The surface covered by this antibody Fv was a patch of short strands and loops, where tryptophans and histidines lay among charged side chains. It belonged to the ClpX-type ZB domain-containing protein of Botrimarina mediterranea. All structures and changes in binding described here were computed, not measured.

Target: MAKPDPEDGRWNFAPDDLGGLIFRFSRYFRPKIGPYRPASWDHDHCECCWKKIMEEGGDAESGWVTQLHDEDRWICGECFTDFREALDWRIEATKGH

Starting design: VH: QVQLLESGAVLARPGTSVKISCKASGFTFTSYYMHWVKQRPGQGLEWIGGNNLRIGNTMYDPKFQGRVTITADTSTSTVFMELSSLRSEDTAVYYCARDGKPYIDYWGQGTLVTVSS VL: DIQMTQSPSSLSASVGDRVTITCKASQDIINLLSWYQQKPEKAPKSLIYYANKLQDGVPSRFSGSGSGTDYTLTISSLQPEDFATYYCLQDLYAPYTFGGGTKVEIK

Backbone model:
């Protein structure tokens, strides 16, 4: 997988604190605040490019999500593919290797 | 009931910095993104950047990268935008705007920044 | 960056006229387009989100349509309070970009 061009503007924003974490591809779900998921938070943005990730958004309704310090962190499909090797964003291994 | 109250107008000299504020009320502050938008006199709207108020991450338009800093204070429900190395083309009204449901839906009243020698 | 080309830049219309304003995106923005109304010396006001959904409290004479790269705001019967500048906004990818605006004047 080719890494993004060093001059790609997304390098300024791609999070550097998610290395080693396990991501899963998921339909968007609202963040949990206490025991509830409040209706007032109905979307997020990819941390790299701010592509909207939202409930019932068609092609914008899914992304890669992980959790850090009990907060959901979202990356869109394109940015996950582009940055995951450089920033060590992982997916769950299905078998030992 | 949603209210975004921005700080007062600023007169600044070229080469200095300005920091303006946007105090939110009427909603759960950390459940939204906040954006800043520039409008030069008689001109259109220009997005500057934004802040995820839940986790603190920011995004900027490359045109402002390096000169703008967006921060937030969750204890006072206030977002700040600092613009440095001011020049005459920075004379504008600066709006804060809330991002929810799932678009920018409420705007502050605007802060006029005037840069003059 | 996604460029938004809004047209016309200005128009004159009479009360009761049907007014149509268009925005064209430089790439598919998958309906992530909003419309705003701004009156002189005032902050913008939200009208339409997700291309065609009416914001609460906005009169039903306002409607949005389009998909892909081509989007339209329609005012079915122009009222005196509709004199304003209208902007579209794409919020698919940063930097978020507005159209250049359309000033609607009574004539």
């Amino acid at each position: 997988m080719a890494k993004p061009d060093p001059e790609d503007g997304r390098w300024n924003f791609a999070p550097d604190d998610l290395g080693g974490l396990i991501f899963r591809f998921s339909r968007y779900f609202r963040p949990k605040i206490g025991p509830y998921r409040p209706a007032s938070w109905d979307h997020d943005h990819c941390e790299c490019c701010w592509k909207k990730i939202m409930e019932e958004g068609g092609d914008a309704e899914s992304g890669w999500v992980t959790q850090l310090h009990d907060e959901d962190r979202w990356i869109c499909g394109e940015c996950f593919t582009d940055f995951r090797e450089a920033l060590d964003w992982r997916i769950e291994a299905t078998k030992g290797h | 009931q949603v209210q975004l109250l921005e700080s007062g107008a600023v007169l600044a000299r070229p080469g200095t910095s300005v920091k303006i504020s946007c105090k939110a009320s009427g909603f759960t502050f950390t459940s939204y993104y906040m954006h800043w938008v520039k409008q030069r006199p008689g001109q259109g709207l220009e997005w500057i950047g934004g802040n995820n108020l839940r986790i603190g991450n920011t995004m900027y338009d490359p045109k402002f990268q390096g000169r703008v800093t967006i921060t937030a204070d969750t204890s006072t429900s206030t977002v700040f935008m600092e613009l440095s190395s001011l020049r005459s083309e920075d004379t504008a009204v600066y709006y804060c705007a809330r991002d929810g449901k799932p678009y920018i839906d409420y705007w502050g009243q605007g802060t006029l920044v005037t840069v003059s020698s | 960056d996604i460029q938004m080309t809004q047209s016309p830049s200005s128009l004159s219309a009479s009360v009761g006229d049907r007014v149509t304003i268009t925005c064209k995106a430089s790439q598919d923005i998958i309906n992530l387009l909003s419309w705003y109304q701004q009156k002189p010396e005032k902050a913008p006001k939200s009208l339409i989100y997700y291309a065609n959904k009416l914001q609460d409290g906005v009169p039903s004479r306002f409607s949005g349509s389009g998909s892909g790269t081509d989007y339209t705001l329609t005012i079915s019967s122009l009222q005196p309070e509709d004199f304003a500048t209208y902007y579209c906004l794409q919020d698919l990818y940063a930097p978020y970009t507005f159209g250049g605006g359309t000033k609607v004047e009574i004539k």

Residues are numbered sequentially along each chain, not by an antibody convention. Binder residues are marked heavy-chain or light-chain, and the others are the target's.

Trial 1 made heavy-chain Tyr32Ser+Tyr33Arg. Tyr32 had grazed the target's Ser40 and Trp41, while Tyr33 lay against Trp41, Asp44, His45 and Trp50, hydrogen-bonding to Asp44 and the His45 backbone. Against the starting design, predicted binding was far weaker. The model found no reliable placement. Losing the well-connected Tyr33 ring was the likelier cause, though the mutations came together.

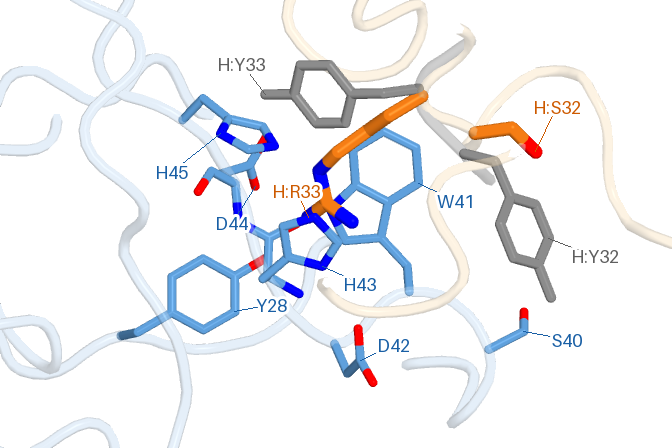
Heavy-chain Tyr32Ser+Tyr33Arg laid onto the earlier pose, with old side chains gray, new ones orange and target residues, including Trp41, Asp44 and His45, blue. Only one of the repeated predictions is pictured each time, with dashes for its possible hydrogen bonds; the text goes by what most predictions agree on, which may be fewer bonds.

Trial 2, heavy-chain Pro102Ala, replaced a CDR-H3 proline whose backbone hydrogen-bonded to Lys52. It would seem that the mutation left predicted affinity about where it was. Alanine kept that bond and added backbone bonds to Asp42 and His43 without evident gain, so proline stayed.

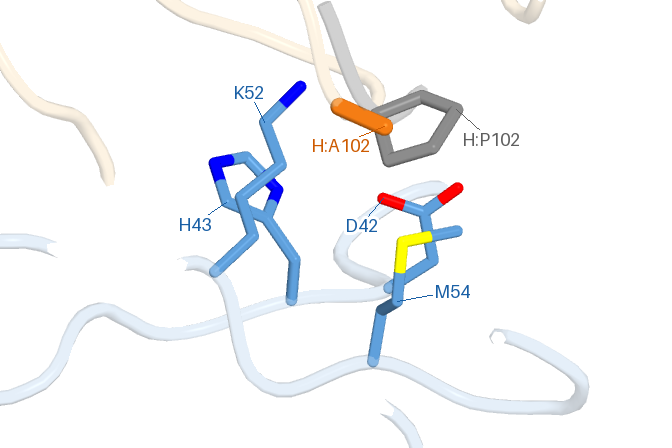
Heavy-chain Pro102Ala with target Asp42, His43 and Lys52.

Trial 3, light-chain Tyr50Trp, enlarged a CDR-L2 ring resting on Met54. Carrying it, the binder formed a weaker predicted interaction than the running best. Its position on the target became uncertain, perhaps because the indole was too bulky.

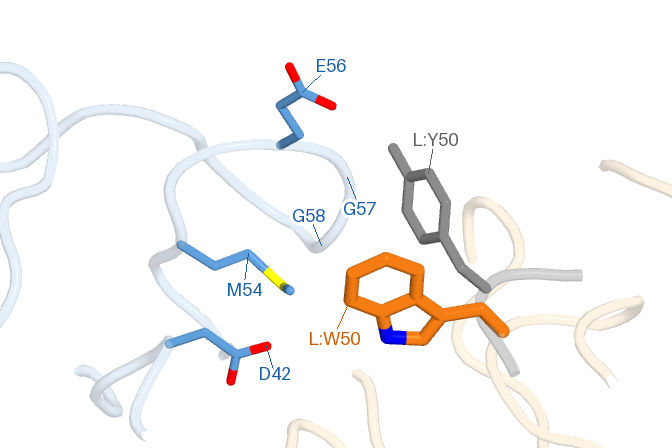
Light-chain Tyr50Trp with target Asp42 and Met54.

Trial 4, heavy-chain Asp99Glu, lengthened a CDR-H3 acid that hydrogen-bonded to His43 and His45. Compared with the running best, modelled binding was stronger. Glutamate kept the bonds and also nestled against both histidines, probably thanks to its extra methylene. This became the running best.

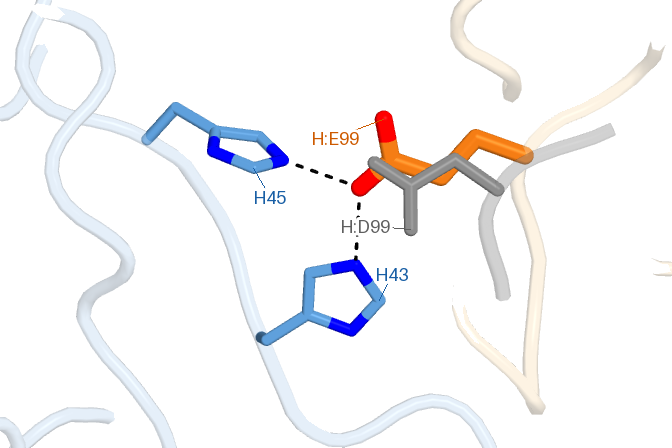
Heavy-chain Asp99Glu with target His43 and His45.

Trial 5, heavy-chain Glu99Gln, turned that same histidine partner into an amide. The mutation appeared to leave predicted affinity far lower. No dependable complex emerged. Since glutamine has nearly the shape of glutamate, the histidines seemed to need the charged carboxylate as well as the reach.

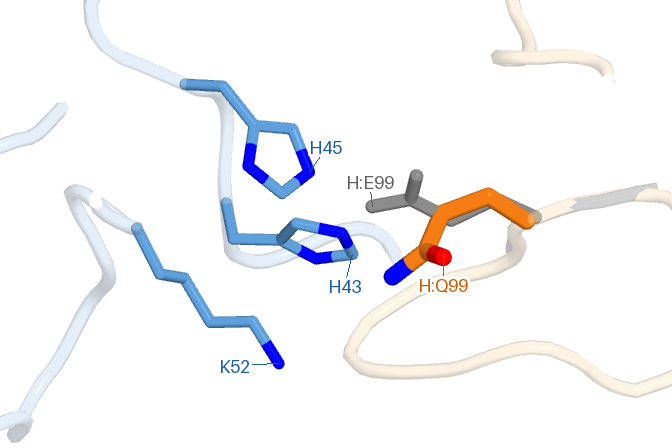
Heavy-chain Glu99Gln laid onto the earlier pose, with target His43, His45 and Lys52.

Trial 6, heavy-chain Thr28Tyr, altered a CDR-H1 residue touching Tyr36. With it, the binder's computed interaction roughly matched that of the running best. The ring reached Pro35 too, but extra contact at this edge apparently mattered little, and threonine stayed.

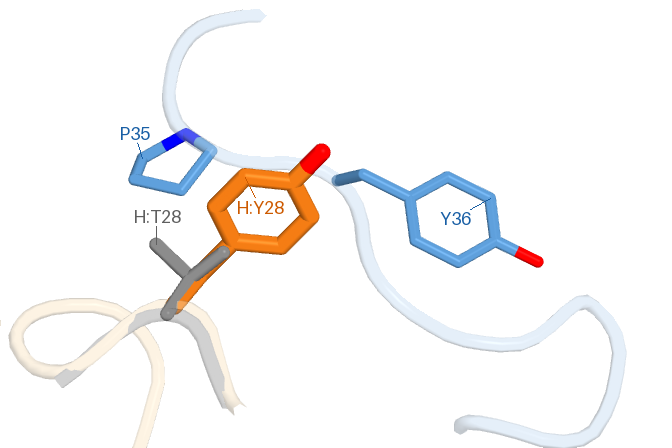
Heavy-chain Thr28Tyr with target Pro35 and Tyr36.

Trial 7 combined heavy-chain Met59Trp+light-chain Tyr50Met. Met59 had fitted against Phe13, Cys49 and Trp50, and Tyr50 against Met54. Relative to the running best, predicted binding was far weaker. The binder could not be docked with confidence. A rigid indole may have crowded the methionine's niche, or the lost tyrosine ring may have been responsible.

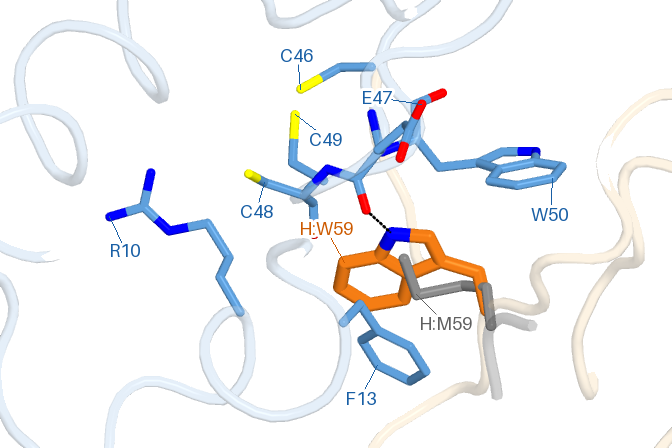
Heavy-chain Met59Trp with target Phe13, Cys49 and Trp50.

Trial 8 made heavy-chain Ile55Tyr+Met59Tyr in CDR-H2. Ile55 had contacted Glu47, Glu71 and Arg73, and Met59 the niche beside Phe13. It would seem that the pair left computed affinity far lower. The pose was again unreliable. Both aromatic replacements of heavy-chain Met59 were consistent with crowding, but neither was tested alone.

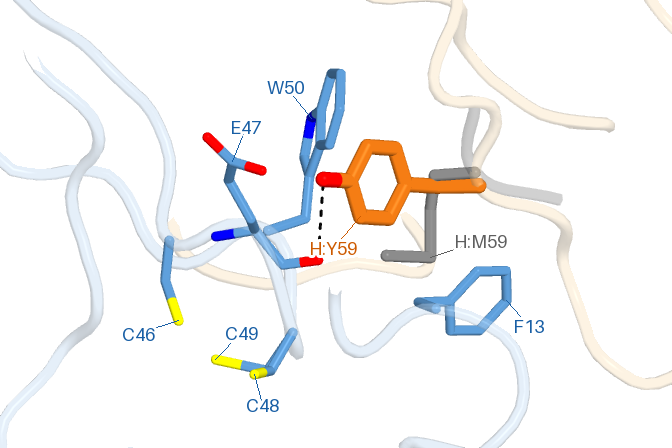
Heavy-chain Met59Tyr with target Phe13, Cys49 and Trp50.

Trial 9 made heavy-chain His35Tyr+Glu99Asn. His35 had leaned on Trp50, and Glu99 had held His43 and His45. Carrying both mutations, the binder had a far weaker predicted interaction than the running best. No trustworthy arrangement was found. Loss of the carboxylate could have sufficed, as in trial 5, leaving the tyrosine's effect unknown.

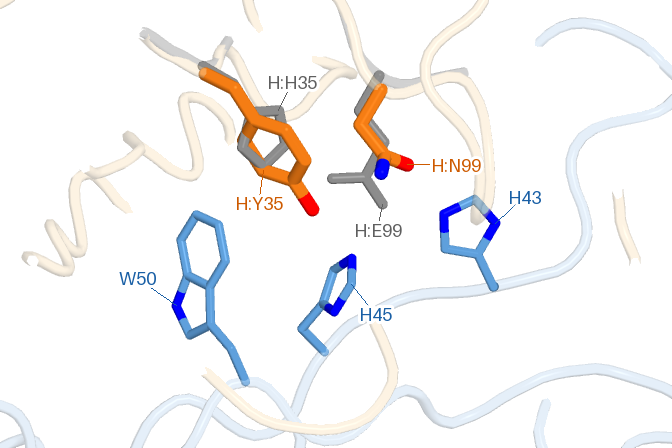
Heavy-chain His35Tyr+Glu99Asn laid onto the earlier pose, with target His43, His45 and Trp50.

Trial 10 made heavy-chain Asn57Lys+Lys101Gly. Asn57 had hydrogen-bonded to Glu47, and Lys101 had lain against Ser40. Set beside the running best, modelled binding was far stronger. Heavy-chain Lys57 formed a salt bridge with Asp17, despite the like charge of Arg73 nearby, and the heavy-chain Gly101 backbone bonded to His43. Elsewhere, heavy-chain Ser31 gained a bond to Arg37 and light-chain Tyr50 met Asp42, while heavy-chain Thr28 left Tyr36. The new charge pair, a closer approach of CDR-H3, or both may have helped. Both mutations entered the running best.

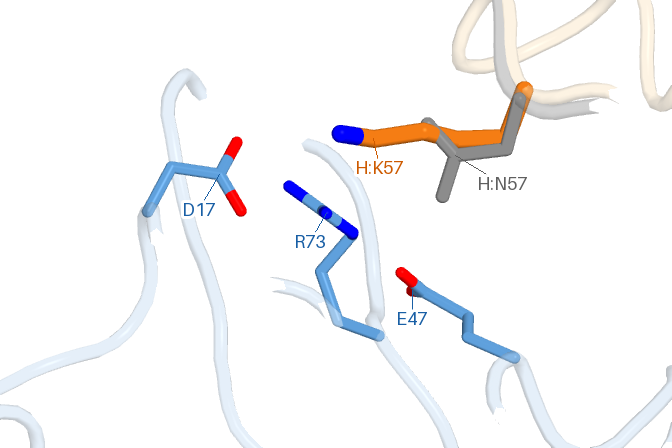
Heavy-chain Asn57Lys with target Asp17, Glu47 and Arg73.

Trial 11 tested heavy-chain Tyr32Ser alone, where the ring now contacted Pro38 and Trp41. The mutation seemed to leave predicted affinity essentially unchanged. Serine only brushed Trp41, and heavy-chain Ser31 lost a bond to Arg37. Tyrosine was retained, but its apparent dispensability pointed to heavy-chain Tyr33Arg as the problem in trial 1.

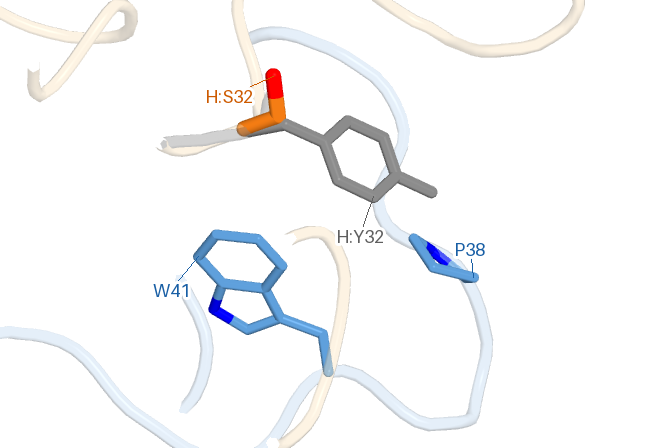
Heavy-chain Tyr32Ser with target Pro38 and Trp41.

Trial 12 made heavy-chain Tyr33His+Pro102Tyr. Tyr33 had bonded to Asp44 amid Trp41, His45 and Trp50, and the Pro102 backbone to Lys52. With this pair, the binder's computed interaction was far weaker than that of the running best. Histidine kept Trp41 and His45 but lost Asp44 and Trp50, and heavy-chain Ser31 let go of Tyr36 and Arg37. The new tyrosine kept the backbone bond and reached Asp42 and Met54. Histidine was plausibly too short, although the bulkier CDR-H3 could also have disturbed the fit.

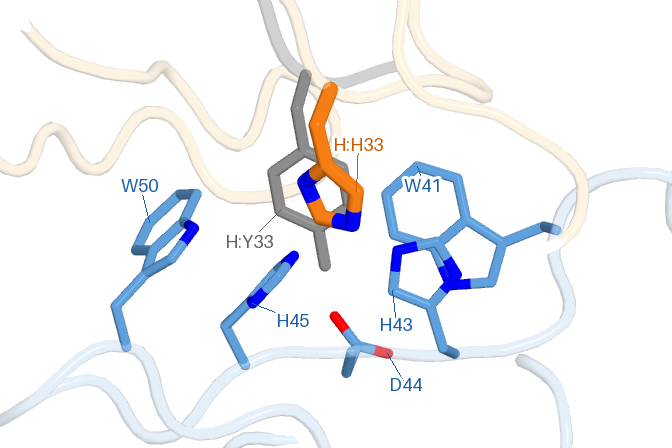
Heavy-chain Tyr33His with target Trp41, Asp44, His45 and Trp50.

Trial 13 made light-chain Leu32Ala+Asp91Asn. Leu32 had covered Lys52 and Met54, and Asp91 had formed a salt bridge with Lys52. Against the running best, predicted binding was far weaker. The model settled on no convincing complex, probably because Lys52 lost its nonpolar cover and its countercharge together.

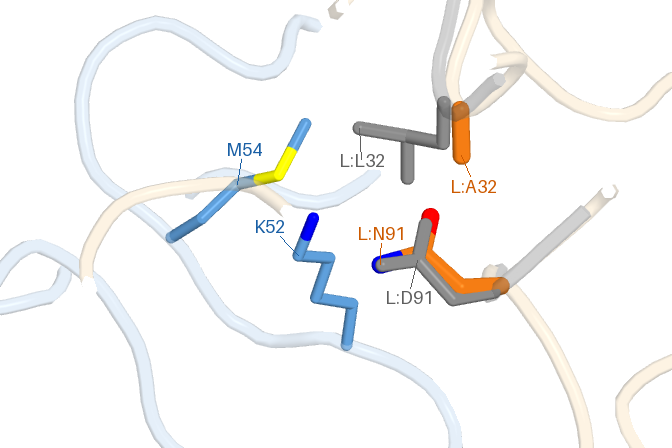
Light-chain Leu32Ala+Asp91Asn with target Lys52 and Met54.

Trial 14 made heavy-chain Thr58Ala+Glu99Asn. Thr58 had only skimmed Phe13, whereas Glu99 engaged His43 and His45. It would seem that these mutations left modelled affinity far lower. The placement was uncertain, as in every variant with an amide at heavy-chain position 99, which again implicated the missing charge.

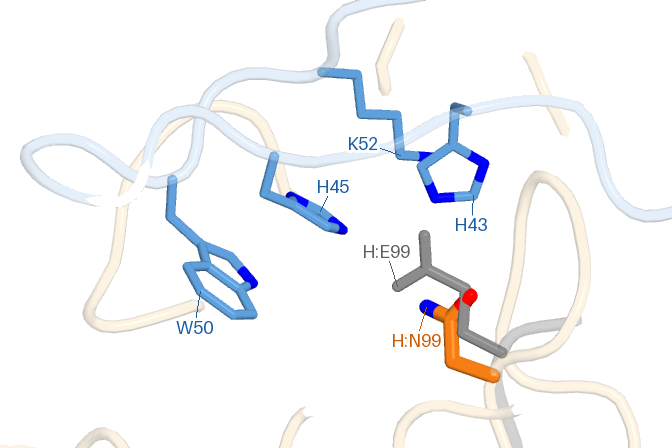
Heavy-chain Glu99Asn with target His43, His45, Trp50 and Lys52.

Trial 15 combined heavy-chain Asn52Asp+light-chain Asp91Ser. Asn52 had lightly touched Asp44 and Trp50, and Asp91 had paired with Lys52. Carrying them, the binder formed a weaker predicted interaction than the running best. The new aspartate sat near Asp44, inviting repulsion, and the serine offered Lys52 only a backbone hydrogen bond. Heavy-chain Glu99 took up a salt bridge with Lys52, which may have softened the loss.

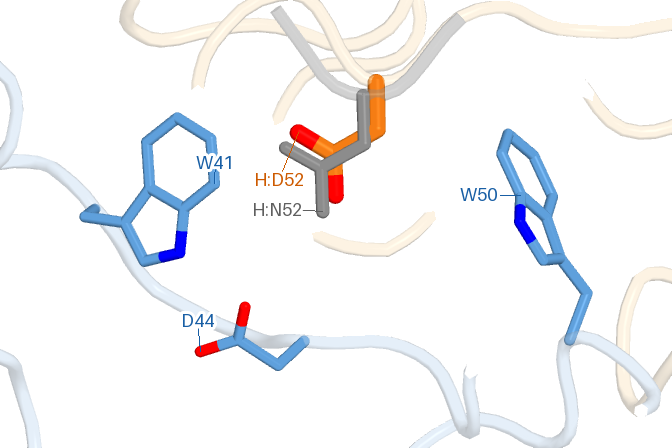
Heavy-chain Asn52Asp with target Trp41, Asp44 and Trp50.

Trial 16 made heavy-chain Ser31Pro+Thr58Ala. Ser31 had hydrogen-bonded to Arg37 and the Tyr36 backbone, and Thr58 had been marginal to Phe13. Compared with the running best, computed binding was stronger. Proline traded those bonds for close contact with Pro35, Arg37 and Trp41, while alanine remained marginal; heavy-chain Tyr33 lost touch with Trp41. A snug nonpolar fit and a stiffer CDR-H1 were plausible reasons, though proline was not tested alone. Both mutations were carried forward.

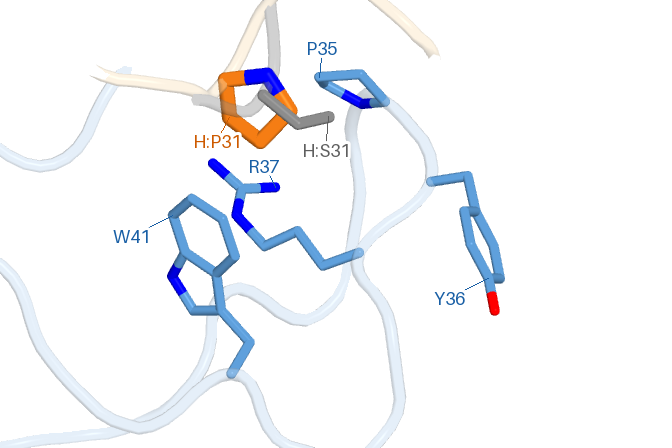
Heavy-chain Ser31Pro with target Pro35, Tyr36, Arg37 and Trp41.

Trial 17, light-chain Ile30Ser, changed a CDR-L1 residue resting against Ala60. The mutation appeared to leave predicted affinity far lower. Serine made no lasting contact, and heavy-chain Glu99 fitted less closely against His45. The isoleucine may have steadied this edge of the interface, but the contacts did not fully explain so large a drop.

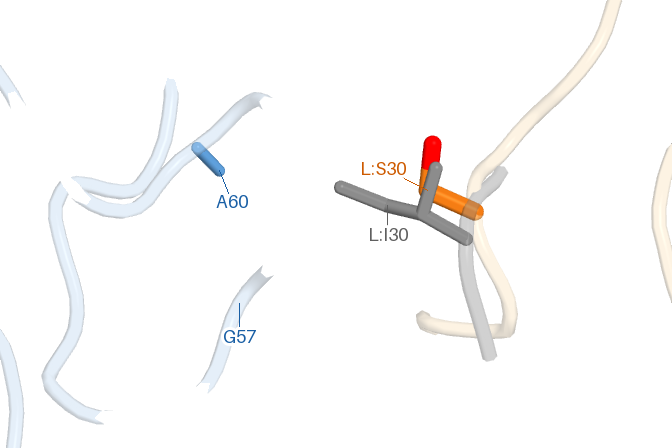
Light-chain Ile30Ser with target Gly57 and Ala60.

The best design overall came from trial 16 and carried heavy-chain Ser31Pro+Asn57Lys+Thr58Ala+Asp99Glu+Lys101Gly. It had a confidently modelled interface and was predicted to bind far more strongly than the starting design.

Final design: VH: QVQLLESGAVLARPGTSVKISCKASGFTFTPYYMHWVKQRPGQGLEWIGGNNLRIGKAMYDPKFQGRVTITADTSTSTVFMELSSLRSEDTAVYYCAREGGPYIDYWGQGTLVTVSS VL: DIQMTQSPSSLSASVGDRVTITCKASQDIINLLSWYQQKPEKAPKSLIYYANKLQDGVPSRFSGSGSGTDYTLTISSLQPEDFATYYCLQDLYAPYTFGGGTKVEIK

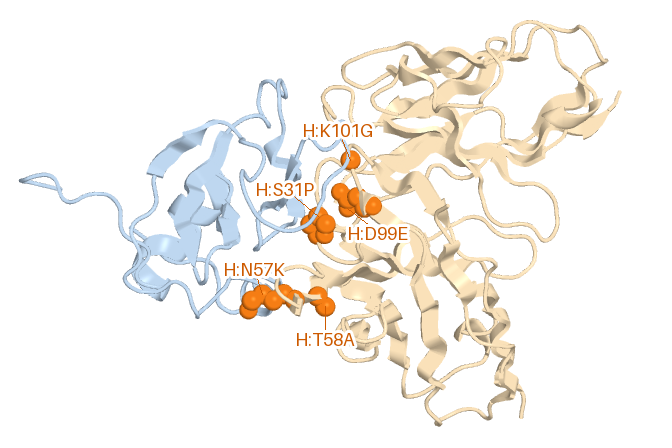
The whole final complex, target pale blue and binder pale orange, with side chains that differ from the start as orange spheres.

For this target, the predictions favored a carboxylate at heavy-chain 99, preferably glutamate, facing His43 and His45, and a nonpolar light-chain Ile30 against Ala60. Evidence from paired mutations also supported heavy-chain Tyr33 spanning Asp44, His45 and Trp50, flexible heavy-chain Met59 beside Phe13, and light-chain Leu32 and Asp91 around Lys52. Heavy-chain Pro31 against Trp41 was favored as part of a pair, as were heavy-chain Lys57 and Gly101 together, although the lysine's bridge to Asp17 was absent from the final model. Heavy-chain positions 28 and 32 tolerated the changes tried, and 102 tolerated alanine. The predictions argued against an amide at heavy-chain 99, serine at light-chain 30 and tryptophan in place of light-chain Tyr50, and, less certainly, against aromatic bulk at heavy-chain 59, an acid beside Asp44, or removing the acid that paired with Lys52.